# An antibody Fv against bacterial DnaJ

This site on the chaperone DnaJ posed a mixed chemical problem: greasy side chains lay among charged residues and loops with exposed backbone. A binder had to cover the former without stranding polar groups.

Target sequence: MYITFNINPDPNFERAGDDLKTKVTIDLYTAVLGGEVTVNTLDGSVNLKVKPGTQNGTTVRLKGKGFPVYKKDGHFGDLFATYDVKLPTDLTDKQKELFEQLKNS

Starting Fv: VH: QVQLKQSDAELVKPGASVKISCKASGYTFTFFFMHWVKQKPEQGLDWIGYIFLENGYIKYNEKFKDKVTLTADKSSSTASMHLNSLTSEDSAVYFCKRQFGNDEYWGQGTTLTVSS VL: DILMTQSHKFMSTSVGDRVSITCKASQDILDQLAWYQQKPGRSPKVLIYSVKNRYTGVPDRFTGSGSGTDFTLTISNVQSEDLTDYFCQQHLNKPITFGVGTKLELK

Every structure and binding outcome below was computed, not measured. Numbering runs sequentially along each chain; binder residues are marked heavy-chain or light-chain, and unmarked residues belong to the target. Each round modified the baseline, the best design so far.

## The heavy-chain loops and their neighbors

Round 1 combined heavy-chain p.Asn55Tyr, p.Phe100Met and p.Asn102His with light-chain p.Gln32Ser. The old residues had, respectively, hydrogen-bonded to the Pro68 backbone, covered Phe13 and Leu42, touched Gly44, and bonded to the Ser45 backbone. In silico, affinity fell far below the baseline. No reliable pose emerged, leaving the cause unresolved.

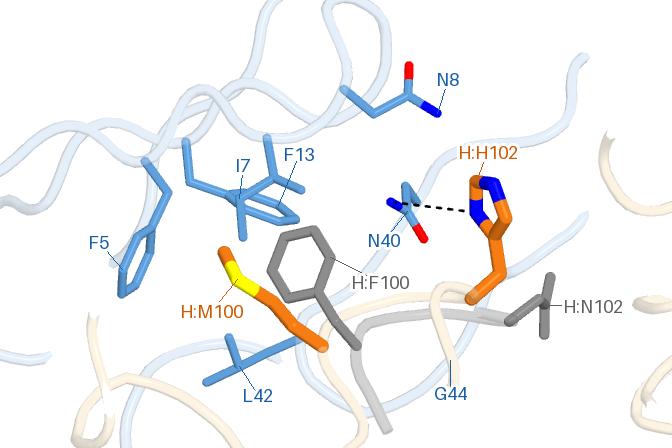
Heavy-chain p.Phe100Met and p.Asn102His near Phe13, Leu42 and Gly44, with old side chains gray, new ones orange and target residues blue. These views use one predicted model apiece and draw its polar contacts as dashes; the discussion ignores those that don't recur across predictions.

Round 2 introduced heavy-chain p.Phe31Glu and p.Lys59Tyr. The phenylalanine had rested on Phe67, while the lysine grazed Asp73. When modeled, the complex was severely destabilized. Its geometry was uncertain, but a carboxylate plausibly suited Phe67 poorly.

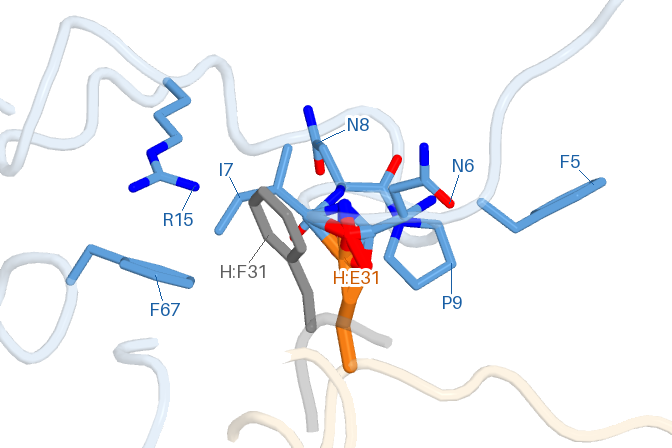
Heavy-chain p.Phe31Glu near Arg15 and Phe67.

Round 3 paired heavy-chain p.Tyr27Trp and p.Gly101Pro, replacing a tyrosine that brushed Asn6 and a glycine bonded backbone-to-backbone with Leu42. The pair probably made little difference to predicted binding. Proline, lacking an amide hydrogen, lost that bond but met Asn40. A new hydrogen bond from heavy-chain His35 to Asp43 may have helped compensate.

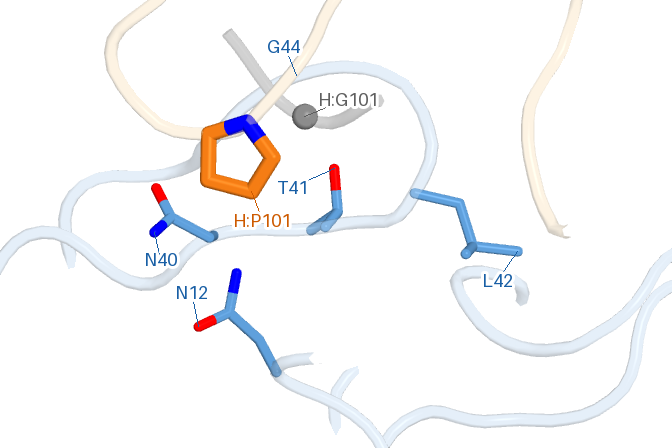
Heavy-chain p.Gly101Pro near Asn40 and Leu42.

Round 4 made heavy-chain p.Phe31Trp and light-chain p.Asp31Thr, at positions contacting Phe67 and, faintly, Asn47. This binder was predicted to stick far better and became the baseline. Tryptophan reached Arg15 and Leu20 as well as Phe67, whereas threonine remained peripheral. The larger ring offered the likelier explanation, although neither change was tested alone.

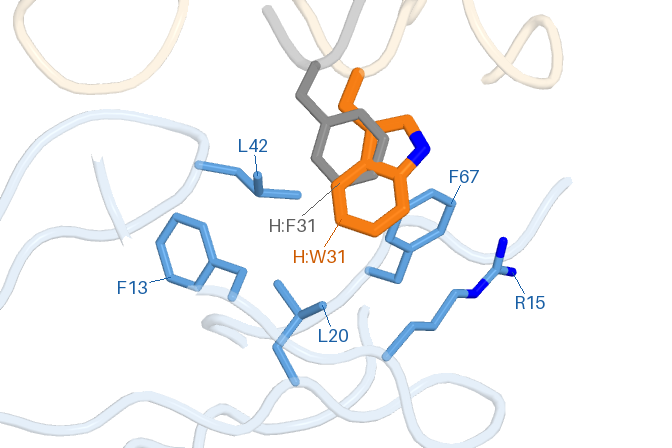
Heavy-chain p.Phe31Trp among Arg15, Leu20 and Phe67.

## Around the Phe67–Phe76 loop

Round 5 combined heavy-chain p.Tyr27Ser, p.Tyr50Leu and p.Asn55Tyr with light-chain p.Thr31Ser. The tyrosines had contacted Phe5 and, lightly, Phe76; asparagine had bonded to Pro68, and threonine had skimmed Asn47. Computed affinity declined sharply. The pose shifted, and heavy-chain Phe33 left Pro68 and Phe76. The new tyrosine lay against Phe67, Pro68 and Tyr70 without the hydrogen bond, suggesting that bulk was a poor substitute.

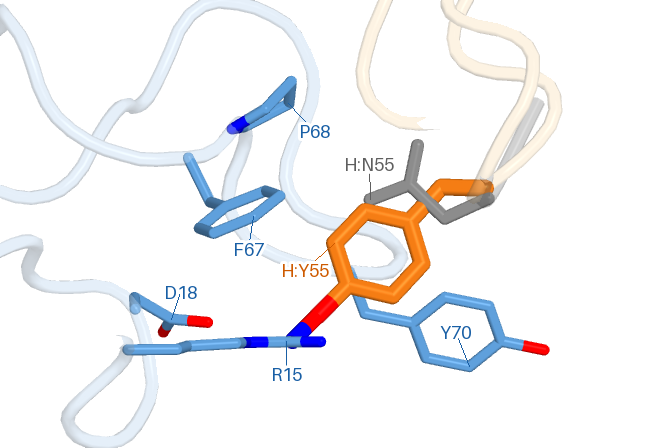
Heavy-chain p.Asn55Tyr beside Phe67, Pro68 and Tyr70.

Round 6 brought heavy-chain p.Asn55Gly, p.Gly56Thr, p.Tyr57Lys and p.Arg98Lys. Asparagine had bonded to Pro68, glycine had grazed Tyr70, and tyrosine had covered Pro68 and Phe76 while bonding to the Gly74 backbone; arginine had no steady contact. The modeled complex was greatly weakened. In a shifted pose, the lysine at heavy-chain 57 found the Val69 and Lys72 backbones, apparently too little to repay the lost ring and original bonds.

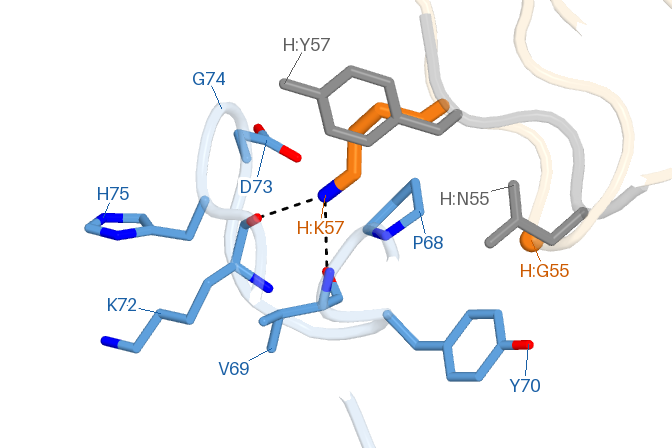
Heavy-chain p.Tyr57Lys and p.Asn55Gly near Pro68, Val69 and Lys72.

Round 7 tried heavy-chain p.Phe29Leu, p.Asn55Ile and p.Tyr57Trp with light-chain p.Ser50Asp. Phenylalanine had lacked steady contacts, asparagine and tyrosine had bonded to Pro68 and Gly74, and serine had brushed Ser45. The set probably impaired predicted binding severely. Aspartate bonded to Ser45, and isoleucine and tryptophan still lay against the loop, but both hydrogen bonds to its backbone vanished. Nonpolar contact alone seemed insufficient here.

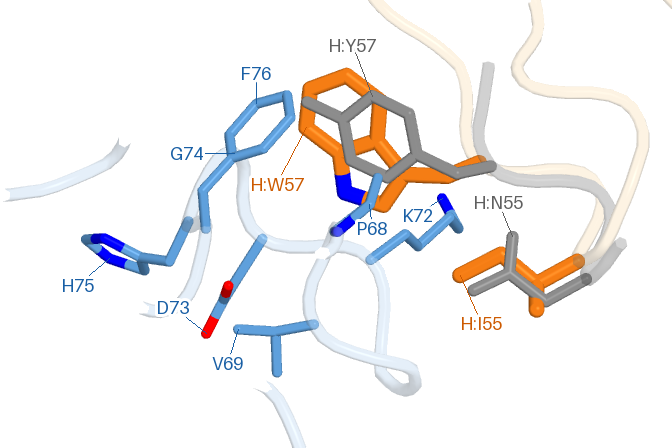
Heavy-chain p.Tyr57Trp and p.Asn55Ile near Pro68, Gly74 and Phe76.

## The surface around Leu42

Round 8 made heavy-chain p.Tyr27Arg, p.Phe29Ile, p.Phe33Val and p.Arg98Thr. Tyrosine had touched Phe5, and heavy-chain Phe33 had spanned Leu42, Asp43, Pro68 and Phe76; the others had no stable contacts. The variant was expected to stick far worse than the baseline. No trustworthy pose resulted; valine may have been too short to bridge those loops.

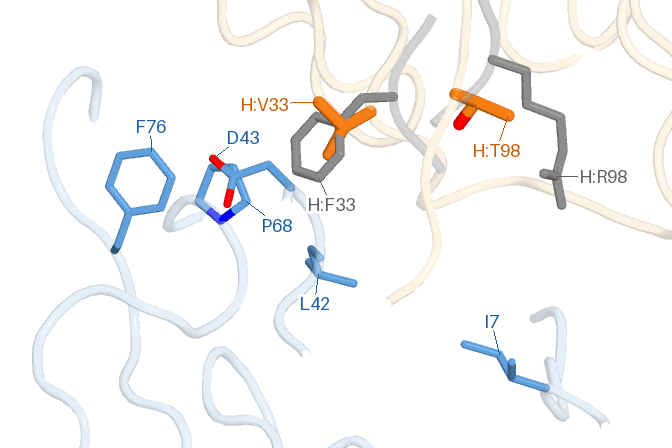
Heavy-chain p.Phe33Val and p.Arg98Thr, with Leu42, Asp43 and Pro68.

Round 9 joined heavy-chain p.Phe33Ala, p.Gly56Val and p.Gly101Pro with light-chain p.Ser50Gly. These replaced the same bridging ring, a glycine near Tyr70, a glycine bonded to Leu42 and a serine near Ser45. In silico, affinity dropped steeply, with no dependable pose. Because the proline had been tolerated in round 3, the missing ring was a stronger suspect.

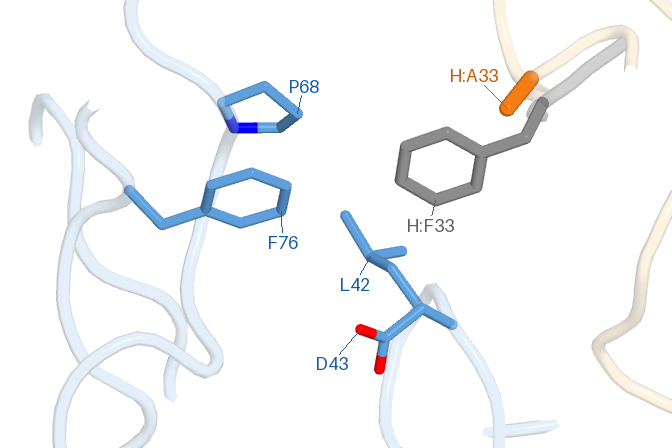
Heavy-chain p.Phe33Ala laid onto the baseline pose, near Leu42, Pro68 and Phe76.

Round 10 paired heavy-chain p.Phe100Ala and p.Asp103Tyr. The ring had covered Pro11, Phe13 and Leu42; aspartate had no steady partner. When modeled, the complex was destabilized. Alanine only grazed Leu42, while tyrosine reached Pro9. The shifted pose gained salt bridges to Asp73 and Glu36, which apparently could not offset the lost hydrophobic cover.

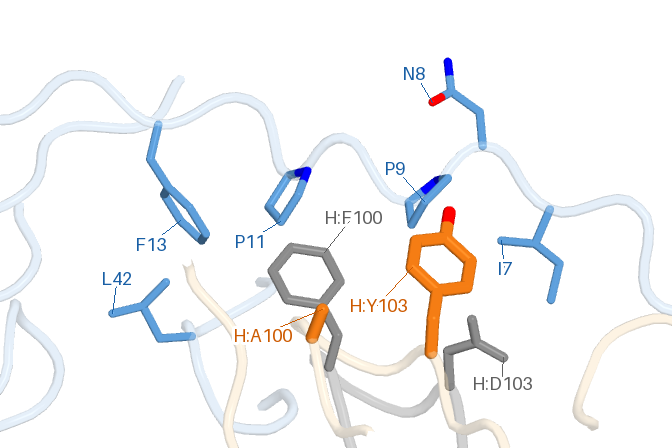
Heavy-chain p.Phe100Ala and p.Asp103Tyr near Pro9, Phe13 and Leu42.

Round 11 combined heavy-chain p.Phe33Tyr, p.Gly101Ser and p.Asn102Arg with light-chain p.His91Asn. Phenylalanine had bridged Leu42 and Pro68, glycine had bonded to Leu42, and asparagine had contacted Gly44 and Ser45; histidine had no steady contact. The combination probably improved predicted binding, and became the baseline.

As the pose shifted, tyrosine retained the bridge but left Phe76. Serine touched Phe13 and bonded to the Thr41, Leu42 and Gly44 backbones, arginine bonded to Asn40, and heavy-chain Glu54 formed a salt bridge with Arg15. This richer polar network may explain the gain, though no single change could be credited.

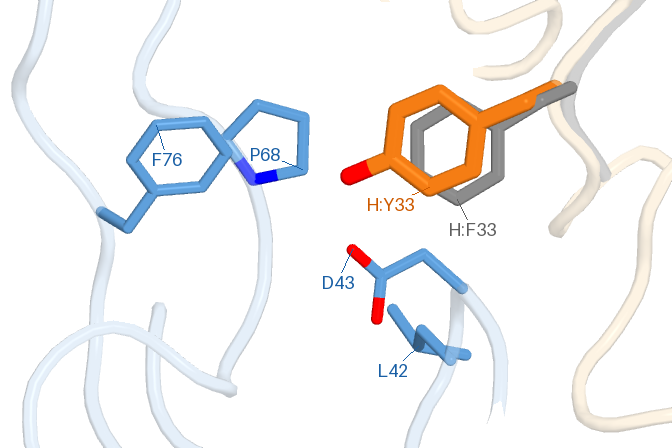
Heavy-chain p.Phe33Tyr among Leu42, Asp43, Pro68 and Phe76.

## The Asn40–Ser45 segment

Round 12 introduced heavy-chain p.Phe52Leu, p.Gly56Ala and p.Ser101Ile with light-chain p.Ser50Asn. Phenylalanine had contacted Leu42, Phe67 and Pro68, glycine had skimmed Tyr70, and the serines had bonded to the Thr41–Gly44 stretch and Ser45, respectively. This binder was predicted to hold far less tightly. Leucine no longer reached Leu42, and isoleucine lost the Thr41 bond. Either loss might have outweighed asparagine's extra bond to Ser45.

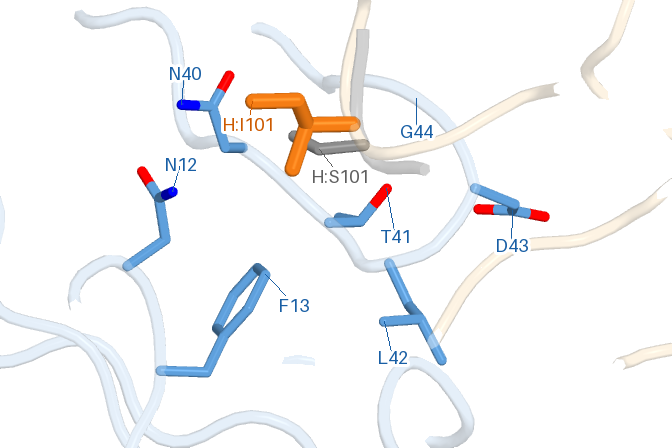
Heavy-chain p.Ser101Ile near Phe13, Thr41, Leu42 and Gly44.

Round 13 made heavy-chain p.Ser101Gly and p.Arg102Pro, removing the serine that bonded to Thr41 and the arginine that bonded to Asn40. Computed affinity was on par with the baseline, which was retained. Glycine bonded to Thr41, Leu42 and Gly44 through backbone alone, and proline rested on Asn40. Backbone pairing therefore seemed more important than either side chain.

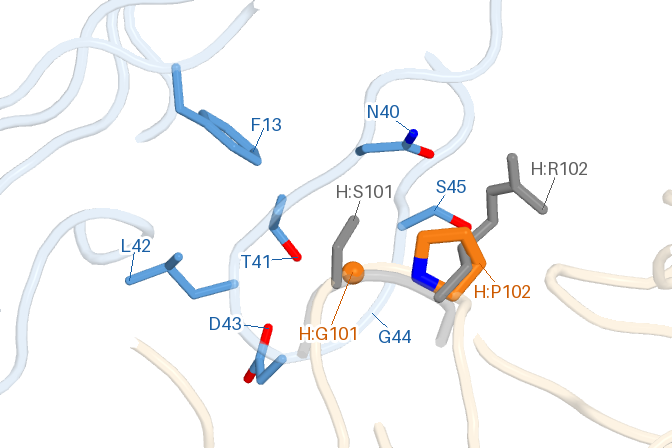
Heavy-chain p.Ser101Gly and p.Arg102Pro along Asn40, Thr41, Leu42 and Gly44.

## The aromatic contacts and their rim

Round 14 combined heavy-chain p.Tyr33Asp, p.Phe100Asn and p.Arg102Gly with light-chain p.Lys94Gly. Both rings had flanked Leu42, arginine had bonded to Asn40, and lysine had brushed Asp43. The modeled complex was strongly destabilized and had no credible pose. Small polar groups presumably left Leu42 uncovered, and aspartate may have repelled Asp43.

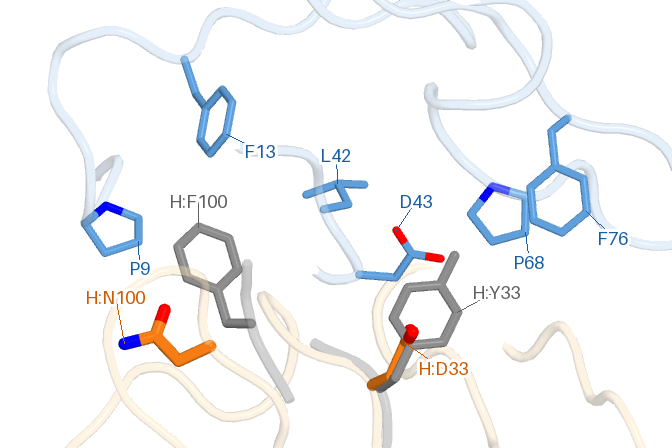
Heavy-chain p.Tyr33Asp and p.Phe100Asn laid onto the baseline pose, near Phe13, Leu42 and Asp43.

Round 15 tried heavy-chain p.Glu54Asp, p.Asn55Gly, p.Tyr57Gly and p.Phe100Glu. The originals had engaged Arg15, Pro68, Gly74 and Phe13, respectively. Together the changes probably caused a large loss of predicted binding. No pose was convincing, perhaps because polar anchors and aromatic cover were removed together.

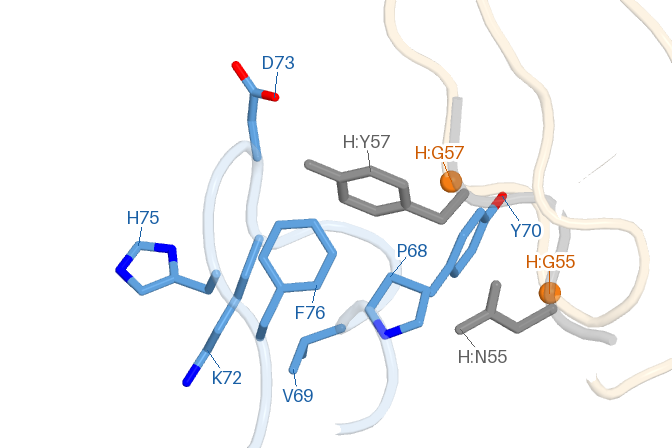
Heavy-chain p.Tyr57Gly and p.Asn55Gly laid onto the baseline pose, near Pro68, Tyr70 and Phe76.

Round 16 brought heavy-chain p.Thr28Ile, p.Asn55Met and p.Tyr57Phe with light-chain p.Lys94Phe. Threonine had touched Thr4, asparagine and tyrosine had bonded to Pro68 and Gly74, and lysine had grazed Asp43. The variant was expected to adhere far worse. Its pose was unresolved, but neither methionine nor phenylalanine could have donated those side-chain hydrogen bonds.

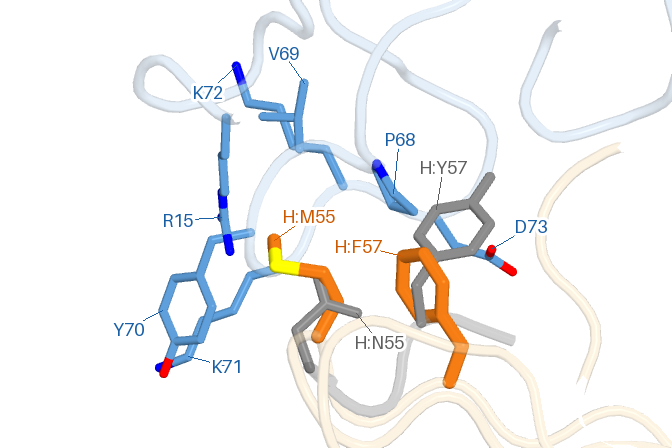
Heavy-chain p.Tyr57Phe and p.Asn55Met near Pro68, Val69 and Tyr70.

## The whole interface

The round 11 design finished best, with a confident modeled interface and far better predicted binding than the start. It carried heavy-chain p.Phe31Trp, p.Phe33Tyr, p.Gly101Ser and p.Asn102Arg, plus light-chain p.Asp31Thr and p.His91Asn.

Final Fv: VH: QVQLKQSDAELVKPGASVKISCKASGYTFTWFYMHWVKQKPEQGLDWIGYIFLENGYIKYNEKFKDKVTLTADKSSSTASMHLNSLTSEDSAVYFCKRQFSRDEYWGQGTTLTVSS VL: DILMTQSHKFMSTSVGDRVSITCKASQDILTQLAWYQQKPGRSPKVLIYSVKNRYTGVPDRFTGSGSGTDFTLTISNVQSEDLTDYFCQQNLNKPITFGVGTKLELK

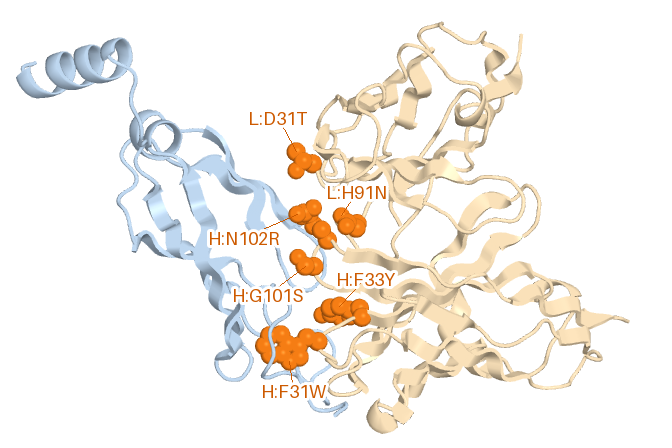
The final complex, with target pale blue, binder pale orange and side chains differing from the start as orange spheres.

The predictions favored aromatic side chains on the heavy chain: tryptophan at 31 against Arg15 and Phe67, and rings at 33, 52 and 100 around Leu42, extending to Pro68 and Phe13. They also favored heavy-chain Asn55 and Tyr57 as donors to the Pro68 and Gly74 backbones, and a small residue at heavy-chain 101 pairing with the Thr41–Gly44 stretch. Heavy-chain 102 accepted asparagine, arginine or proline. Heavy-chain Glu54 met Arg15, while light-chain Thr31, Gln32 and Ser50 supplied polar edge contacts to Asn47 and Ser45.

Since changes always came in groups, these preferences remained inferences. The models argued chiefly against shrinking the central rings, replacing them with acids, or trading the backbone-binding donors for greasy bulk.